A leucine near the end of the target chain was the most distinctive residue of this binding site, a large nonpolar side chain on a helical surface made mostly of small or polar ones. The target was a HIT domain-containing protein from Bacteriovoracales, and the binder was a helical minibinder of 84 residues. Nothing here was measured experimentally; all structures and effects on binding were computational predictions.

Target sequence: MFKLHEVFKKDLIEITDMKLSKLMLLPDQENPWAVLVPKREEIREIHELSWDDQVTLLEEINEVSRFLSDNYHPKKLNIGALGNMVSQLHVHIICRYENDRSWPGAIWGTKATKETHNISDLESTFRAHFEASRLSK

Starting binder sequence: HLSEAEMAREAKQTLREVEELQRKVNGGEDLDEEDLRRIQRIMDRVEERMPDNGGDEDNPFYRFYKIVYNILENAYERVEEALQ

Modelled complex:
């Protein structure tokens, strides 16, 4: 039985369920920041997923990446799965900008230095986009 | 009398309009009375698409239009504040 880690429930905003993953928003005011949590029990690493799930995860990463690129125009996306603090597999997809808080270094362990984004607006935009994607046939 | 595919295309077109509007409202551009009128026109269309018995959260079109309506209400309020 899949169970979302309590840190994710506490610190992230749940947006929607995708085919494999829960799509979550990390409430960062500077960098639009998605987190995908595969809905699989006892998975810590991508290679522990079945092949079909790995393919699905990549498709989800690509879908989120296109959404972020189209809406927030990042200079780069940073994509990573660290897990040193919470071992439940989760993949970050982060909009990065040449003027952001730690460019060109990694963003991990840093704090927002600008209030570029309203968190409520990010949440609403994420929800609207991924609800619309389900209407397609 | 729209097919499901036609309804989905309409919904996605509405989303594009709302995203463009939201970028303008949140992006520090000059706002005016035409922005209020544009928001109101979109809200009227969205309201026509939400079912009257409004409680069907299993209907994906209802869920989508409910979210969009809330975005538009917030945008309307922000433009009103900017013009006052």
């Amino acid at each position: 039985m899949f169970k979302l880690h309590e840190v994710f429930k506490k610190d992230l905003i749940e947006i929607t369920d995708m085919k494999l993953s829960k799509l979550m928003l990390l409430p960062d005011q500077e960098n639009p920041w998605a987190v995908l949590v595969p809905k699989r029990e006892e998975i810590r690493e991508i290679h522990e997923l079945s092949w079909d799930d790995q393919v699905t995860l990549l498709e989800e990463i690509n879908e989120v990446s296109r959404f972020l690129s189209d809406n927030y125009h990042p200079k780069k996306l940073n994509i990573g799965a660290l897990g040193n603090m919470v071992s439940q597999l989760h993949v970050h997809i982060i909009c990065r900008y040449e003027n952001d808080r730690s460019w060109p270094g990694a963003i991990w362990g840093t704090k927002a230095t600008k209030e570029t984004h309203n968190i409520s607006d990010l949440e609403s935009t994420f929800r609207a986009h991924f609800e619309a994607s389900r209407l397609s046939k | 009398h729209l097919s499901e595919a036609e309804m989905a295309r309409e919904a996605k077109q509405t989303l594009r309009e709302v995203e463009e509007l939201q970028r303008k409202v949140n992006g520090g551009e000059d706002l005016d009375e035409e922005d209020l009128r544009r928001i109101q026109r979109i809200m009227d269309r969205v309201e026509e698409r939400m079912p009257d018995n409004g409680g069907d959260e299993d209907n994906p079109f209802y869920r989508f239009y409910k979210i969009v309506y809330n975005i538009l209400e917030n945008a309307y309020e922000r433009v009103e504040e900017a013009l006052q």

In the starting model, that leucine, target L135, was surrounded by A8 from binder helix 1 and by P60, F61 and F64 from helix 3. Along the middle of the site, binder L15, F64 and I67 covered the patch around target A128 and A132, while binder I71 rested against target S124. Helix 1 supplied hydrogen bonds from K12, Q22 and N26 to target S136, T125 and D121, respectively. Helix 3 supplied salt bridges from R63 to target E131 and from R78 to target D121.

Each candidate carried one mutation and was compared with the parent sequence, meaning the best design up to that point.

## Candidate 1: N26H

The mutation N26H, in binder helix 1, left predicted affinity about the same. Asparagine had formed a hydrogen bond with target D121, whereas histidine only grazed that residue. The bond from binder Q22 to target T125 also disappeared. The contacts did not explain why these losses carried no clear cost, and the starting design remained the parent sequence.

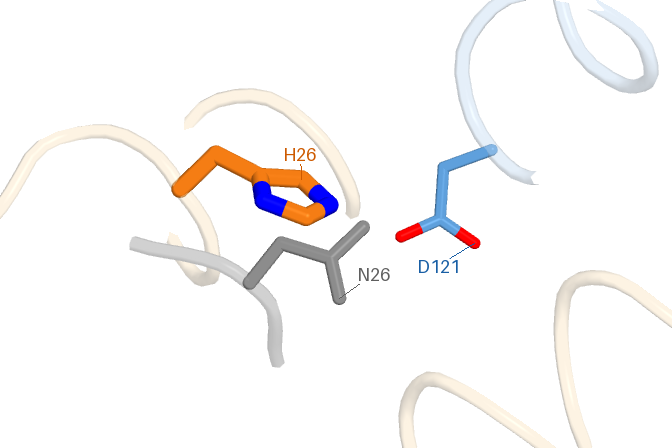
N26H beside target D121, with the old side chain in gray, the new one in orange and the target residue in blue. These views use one predicted model apiece and draw its polar contacts as dashes; the text counts only contacts that most of the models share.

## Candidate 2: I71H

I71H, in binder helix 3, was predicted to impair binding. Isoleucine had lain against target S124, but with histidine the binder could not be placed reliably on the target, so no new contacts could be read. A rigid, polar ring may have been a poor substitute for an aliphatic chain at this packing position. The mutation was dropped.

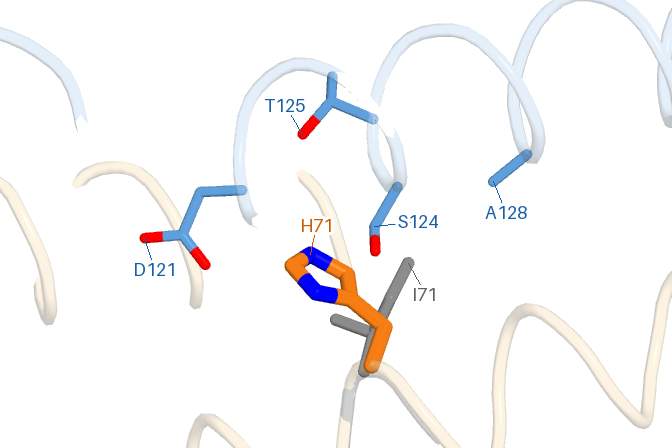
I71H with target D121, S124, T125 and A128.

## Candidate 3: Q22N

With Q22N in helix 1, the candidate scored below the parent sequence. Glutamine had made a hydrogen bond to target T125, and the variant had no dependable bound arrangement. Asparagine offers the same amide on a chain one carbon shorter, so insufficient reach was a plausible cause. Binder Q22 stayed in place.

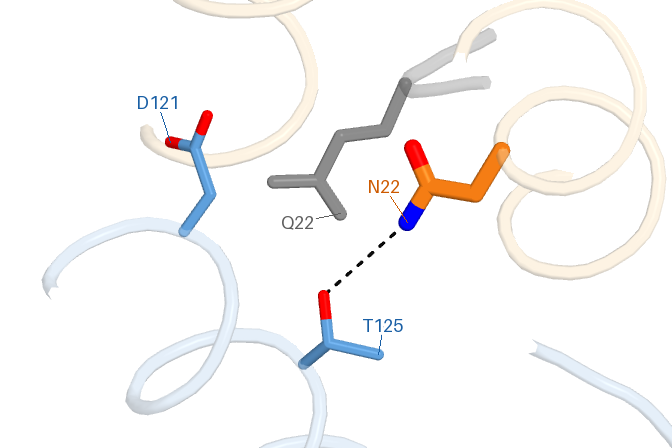
Q22N near target D121 and T125.

## Candidate 4: L15Y

Predicted affinity was lower after L15Y, in the middle of helix 1. Leucine had fitted against target A128 and H129, while the tyrosine variant gave only an uncertain model of the complex. A target alanine lets a neighboring helix come close, which may have left too little room for a long aromatic side chain with a polar tip. The parent sequence kept its leucine.

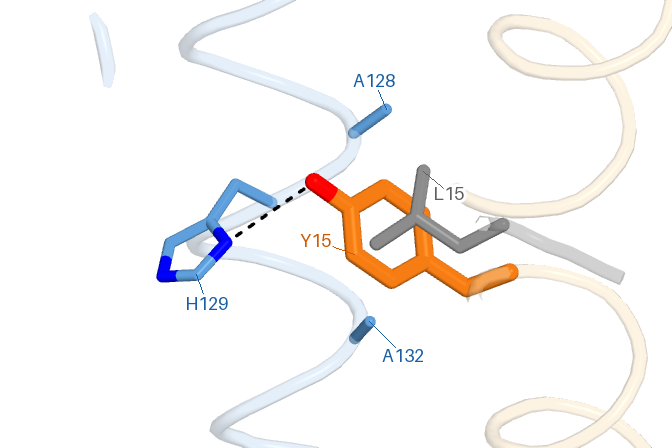
L15Y with target A128, H129 and A132.

## Candidate 5: L15V

L15V, at the same binder position, underperformed in silico. No trustworthy placement emerged to compare with leucine's packing on target A128 and H129. Valine is nonpolar but shorter, and its branching next to the backbone makes it less favorable in a helix. Together with the tyrosine result, this suggested that the position depended on size and shape as well as hydrophobicity. Leucine was again retained.

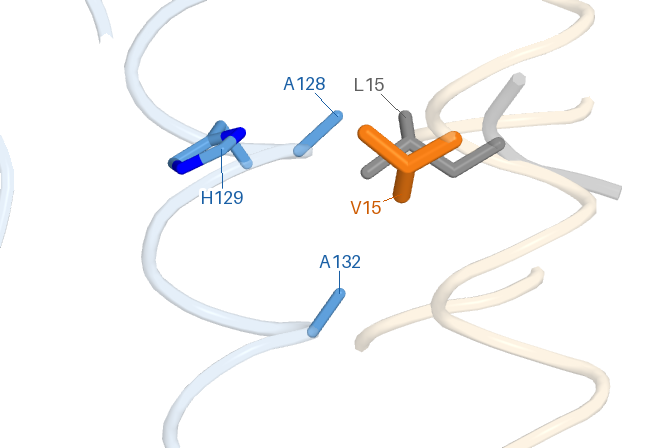
L15V with target A128, H129 and A132.

## Candidate 6: I71M

The helix 3 mutation I71M was predicted to strengthen binding. Methionine lay against target S124 just as isoleucine had, so no new partner accounted for the gain. Its flexible, unbranched chain may have settled more comfortably on the small serine, while keeping the nonpolar character that histidine lacked. This candidate became the parent sequence.

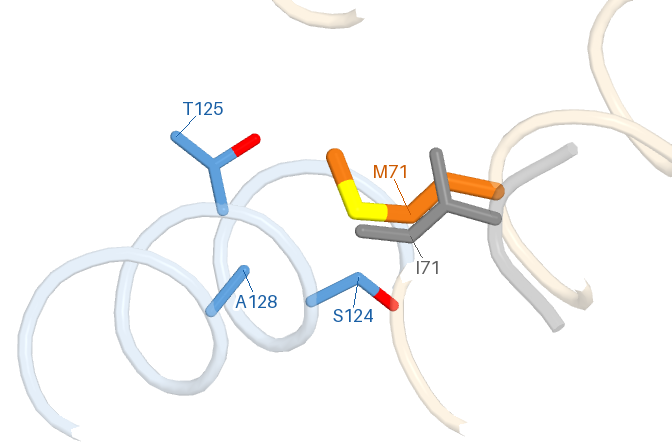
I71M alongside target S124, T125 and A128.

## Candidate 7: K12F

K12F, in helix 1, scored below the new parent sequence. In the model of that parent, lysine leaned on target A132. Phenylalanine kept this contact and extended to target S133 and S136, but binder A8 lost its own contact with S136. The ring may have made room for itself at the expense of nearby packing, a reminder that touching more of the target need not give a better fit. The mutation was not carried forward.

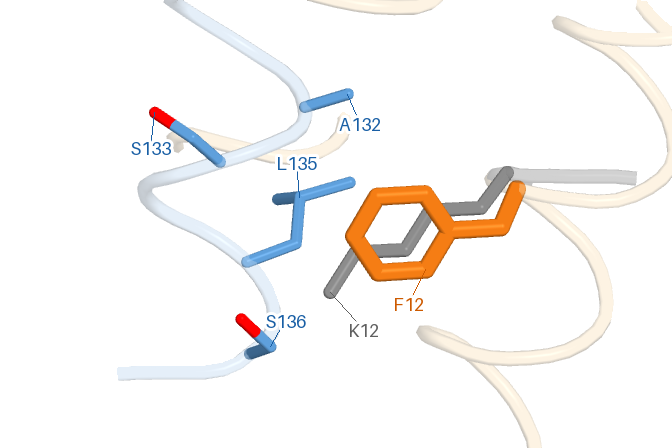
K12F with target A132, S133, L135 and S136.

## Candidate 8: A11T

Predicted affinity was far lower with A11T in helix 1. Alanine had made only glancing contact with target L135, yet the threonine variant could not be positioned with any certainty. A larger, branched, polar side chain may have crowded the space beside that leucine or disturbed the binder's own helices. A residue with little direct contact could therefore matter simply by being small. Binder A11 was kept.

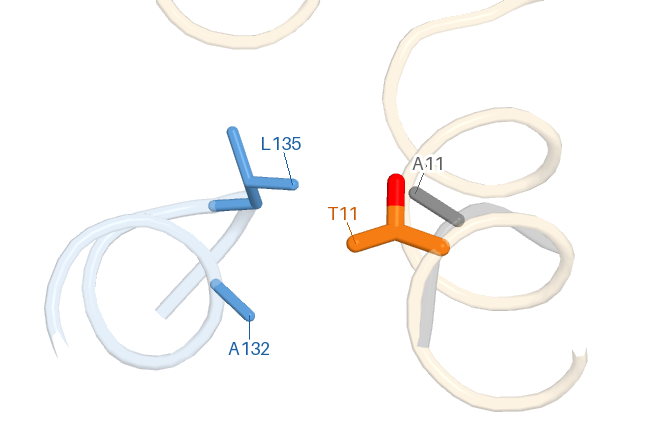
A11T, with the variant laid onto the earlier design's pose, near target A132 and L135.

## Candidate 9: Q22R

The candidate carrying Q22R in helix 1 outperformed the parent sequence in silico. Glutamine had rested on target D121 and hydrogen-bonded to target T125. Arginine preserved both interactions and added hydrogen bonds to target S124 and to the backbone of D121.

Arginine's long chain ends in a positively charged group that can donate hydrogen bonds in several directions. That probably suited this cluster of an acid and hydroxyl groups, and it agreed with the idea that asparagine had been too short. Q22R joined I71M in the parent sequence.

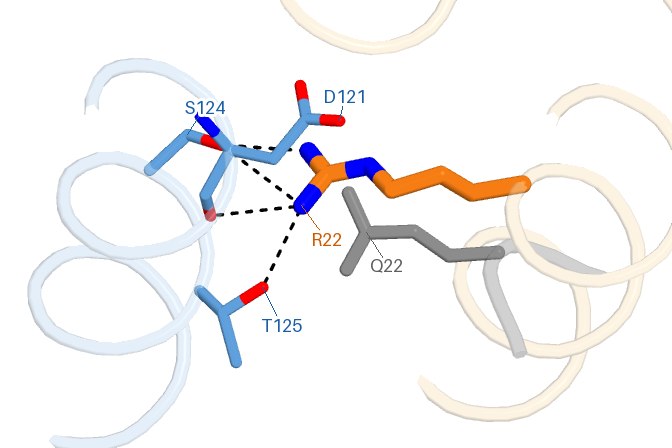
Q22R with target D121, S124 and T125.

## Candidate 10: N26H

N26H, now made with R22 present in the binder, was predicted to weaken binding. Asparagine's hydrogen bond to target D121 gave way to simple packing by histidine. Elsewhere, binder M71 gained a contact with target A128, but binder R22 lost its hydrogen bond to target S124. Positions 22 and 26 lay about one helical turn apart, so the ring may have disturbed the arginine. A mutation that had been neutral in the starting design was thus costly here, and N26 stayed.

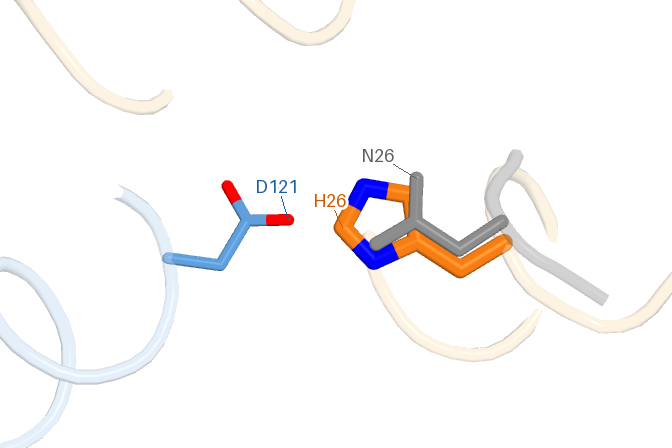
N26H next to target D121.

## Candidate 11: G27A

G27A, at the end of binder helix 1, underperformed in silico. Neither glycine nor alanine made lasting contact with the target, so the interface offered no explanation. Glycine can adopt backbone angles that are strained for other residues, and the turn out of this helix may have needed that freedom. The parent sequence was unchanged.

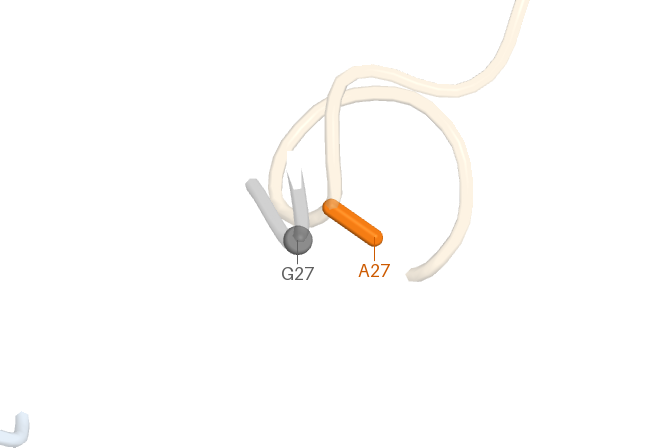
G27A, with no target residue close enough to be drawn.

## Candidate 12: E20Q

With E20Q in helix 1, the candidate scored about level with the parent sequence. The mutation removed a negative charge while preserving the side chain's approximate size. Neither residue engaged the target consistently, which fitted the lack of an effect. It was not adopted.

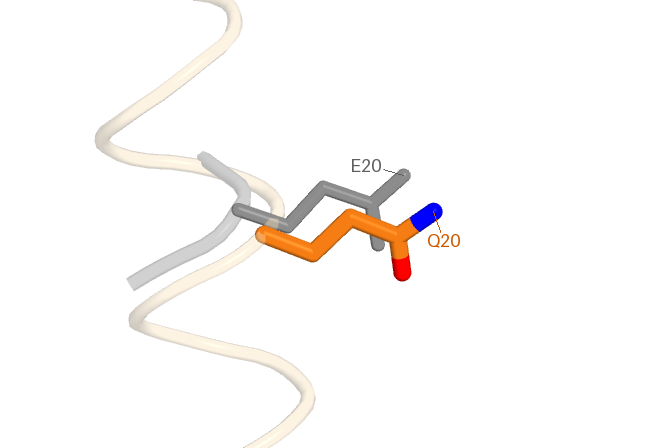
E20Q, with no target residue near enough to appear.

## Candidate 13: E19L

E19L, also in helix 1, was predicted to improve binding. Glutamate had only brushed target T125, whereas leucine packed against it. Threonine has a methyl group as well as a hydroxyl, so it can accept a nonpolar neighbor while still making a hydrogen bond. Leucine probably used that surface and avoided the cost of partly shielding a charge from water. The parent sequence now carried E19L, Q22R and I71M.

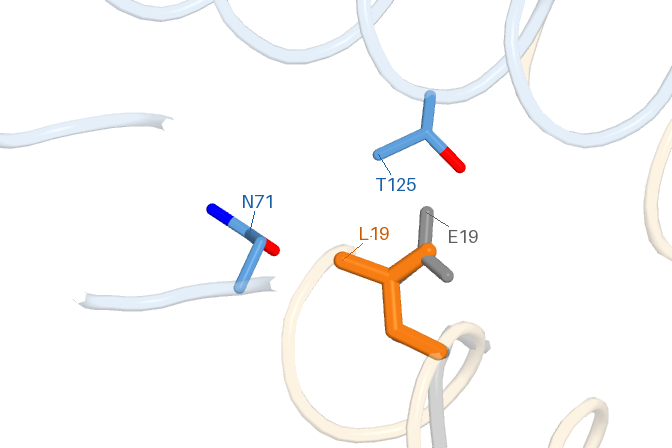
E19L with target N71 and T125.

## Candidate 14: R22Q

R22Q, which restored the original helix 1 residue, lowered predicted affinity. In this parent sequence, arginine formed a salt bridge with target D121 in addition to its earlier contacts. Glutamine still touched D121 and bonded to target T125, but the salt bridge and the hydrogen bonds to target S124 and the D121 backbone were gone. Binder I67 also lost contact with target E131. The reversal indicated that arginine remained useful with L19 beside it, and R22 was retained.

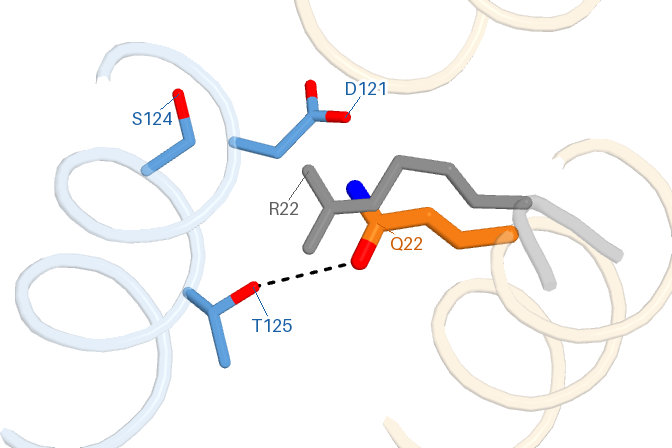
R22Q with target D121, S124 and T125.

## Candidate 15: N26H

Made in the binder that included L19, N26H scored below the parent sequence. This time histidine kept a hydrogen bond to target D121, so the contacts did not account for the decline. Loss of that bond therefore could not be a general explanation at this position. Histidine had been costly only in designs containing R22, which was consistent with crowding around D121 but did not establish it. Asparagine remained.

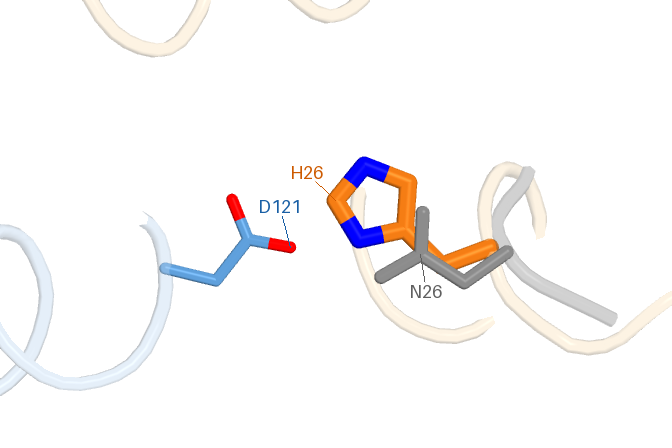
N26H shown with target D121.

## Candidate 16: A5E

Predicted binding was essentially unchanged by A5E, near the beginning of helix 1. Alanine had no persistent target partner, and glutamate came only into marginal contact with target K137. Although the charges were opposite, no salt bridge appeared, perhaps because both flexible side chains stayed surrounded by water at the edge of the site. The mutation was set aside.

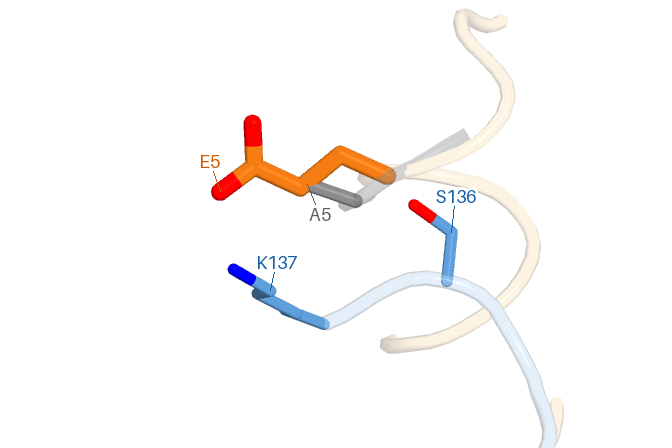
A5E near target S136 and K137.

## Candidate 17: E48K

E48K, in binder helix 2, performed about as well as the parent sequence in silico. The position had no regular contact with the target before or after the mutation. Helices 1 and 3 formed the binding face, which probably explained why even a charge reversal was tolerated here. The parent sequence kept E48.

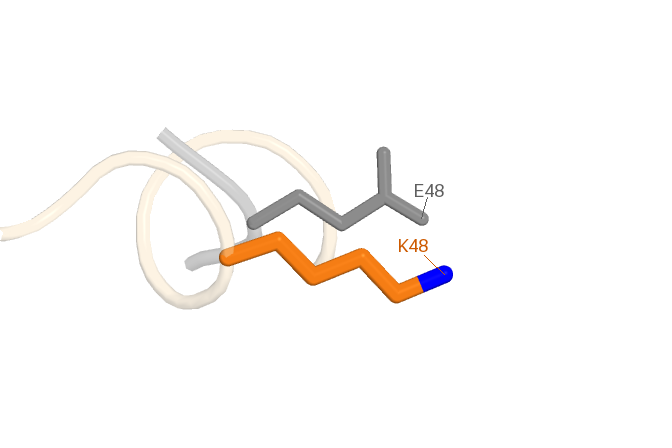
E48K, with no target residue within drawing range.

## The final design

The best design overall was candidate 13, which combined E19L, Q22R and I71M. It scored far above the starting design, and its interface was predicted with confidence.

Final binder sequence: HLSEAEMAREAKQTLREVLELRRKVNGGEDLDEEDLRRIQRIMDRVEERMPDNGGDEDNPFYRFYKIVYNMLENAYERVEEALQ

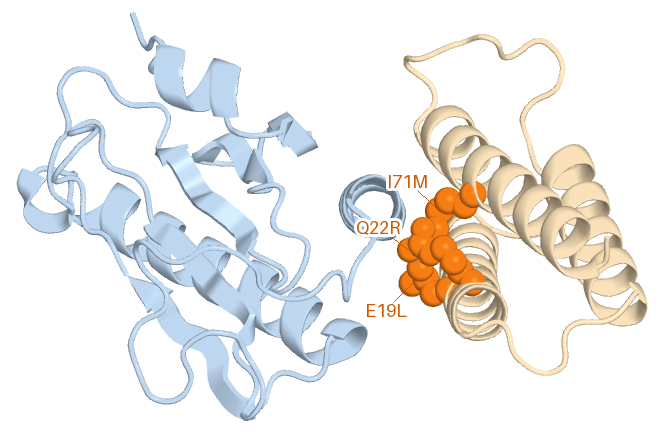
The whole final complex, with the target in pale blue, the binder in pale orange and the side chains changed by E19L, Q22R and I71M as orange spheres.

## What the target asked of a binder

The predictions favored a strip of nonpolar side chains laid along the target's helical surface. Binder A8, P60, F61 and F64 gathered around target L135, binder F64 also covered target A132, and binder L15 and I67 met target A128. Of these, only position 15 was varied, and leucine was preferred to both tyrosine and valine. Farther along, the models favored leucine at binder position 19 against target T125 and methionine at position 71 against target S124, so even small polar target residues served as packing surfaces.

Around target D121, the predictions favored hydrogen-bond donors and positive charge. Arginine at binder position 22 reached target D121, S124 and T125 together, and asparagine was the preferred neighbor at position 26. Salt bridges from binder R78 to target D121 and from binder R63 to target E131 were present in both the starting and final models, although their contributions were never tested.

The predictions argued against shorter amides at binder position 22, histidine at 71, and histidine at 26 alongside R22. They also disfavored phenylalanine in place of K12, alanine in place of G27 and, most strongly, threonine in place of the small A11. Charge changes at binder positions 5, 20 and 48, away from the main contact surface, made little difference, and every predicted gain came from a side chain facing target D121, S124 or T125.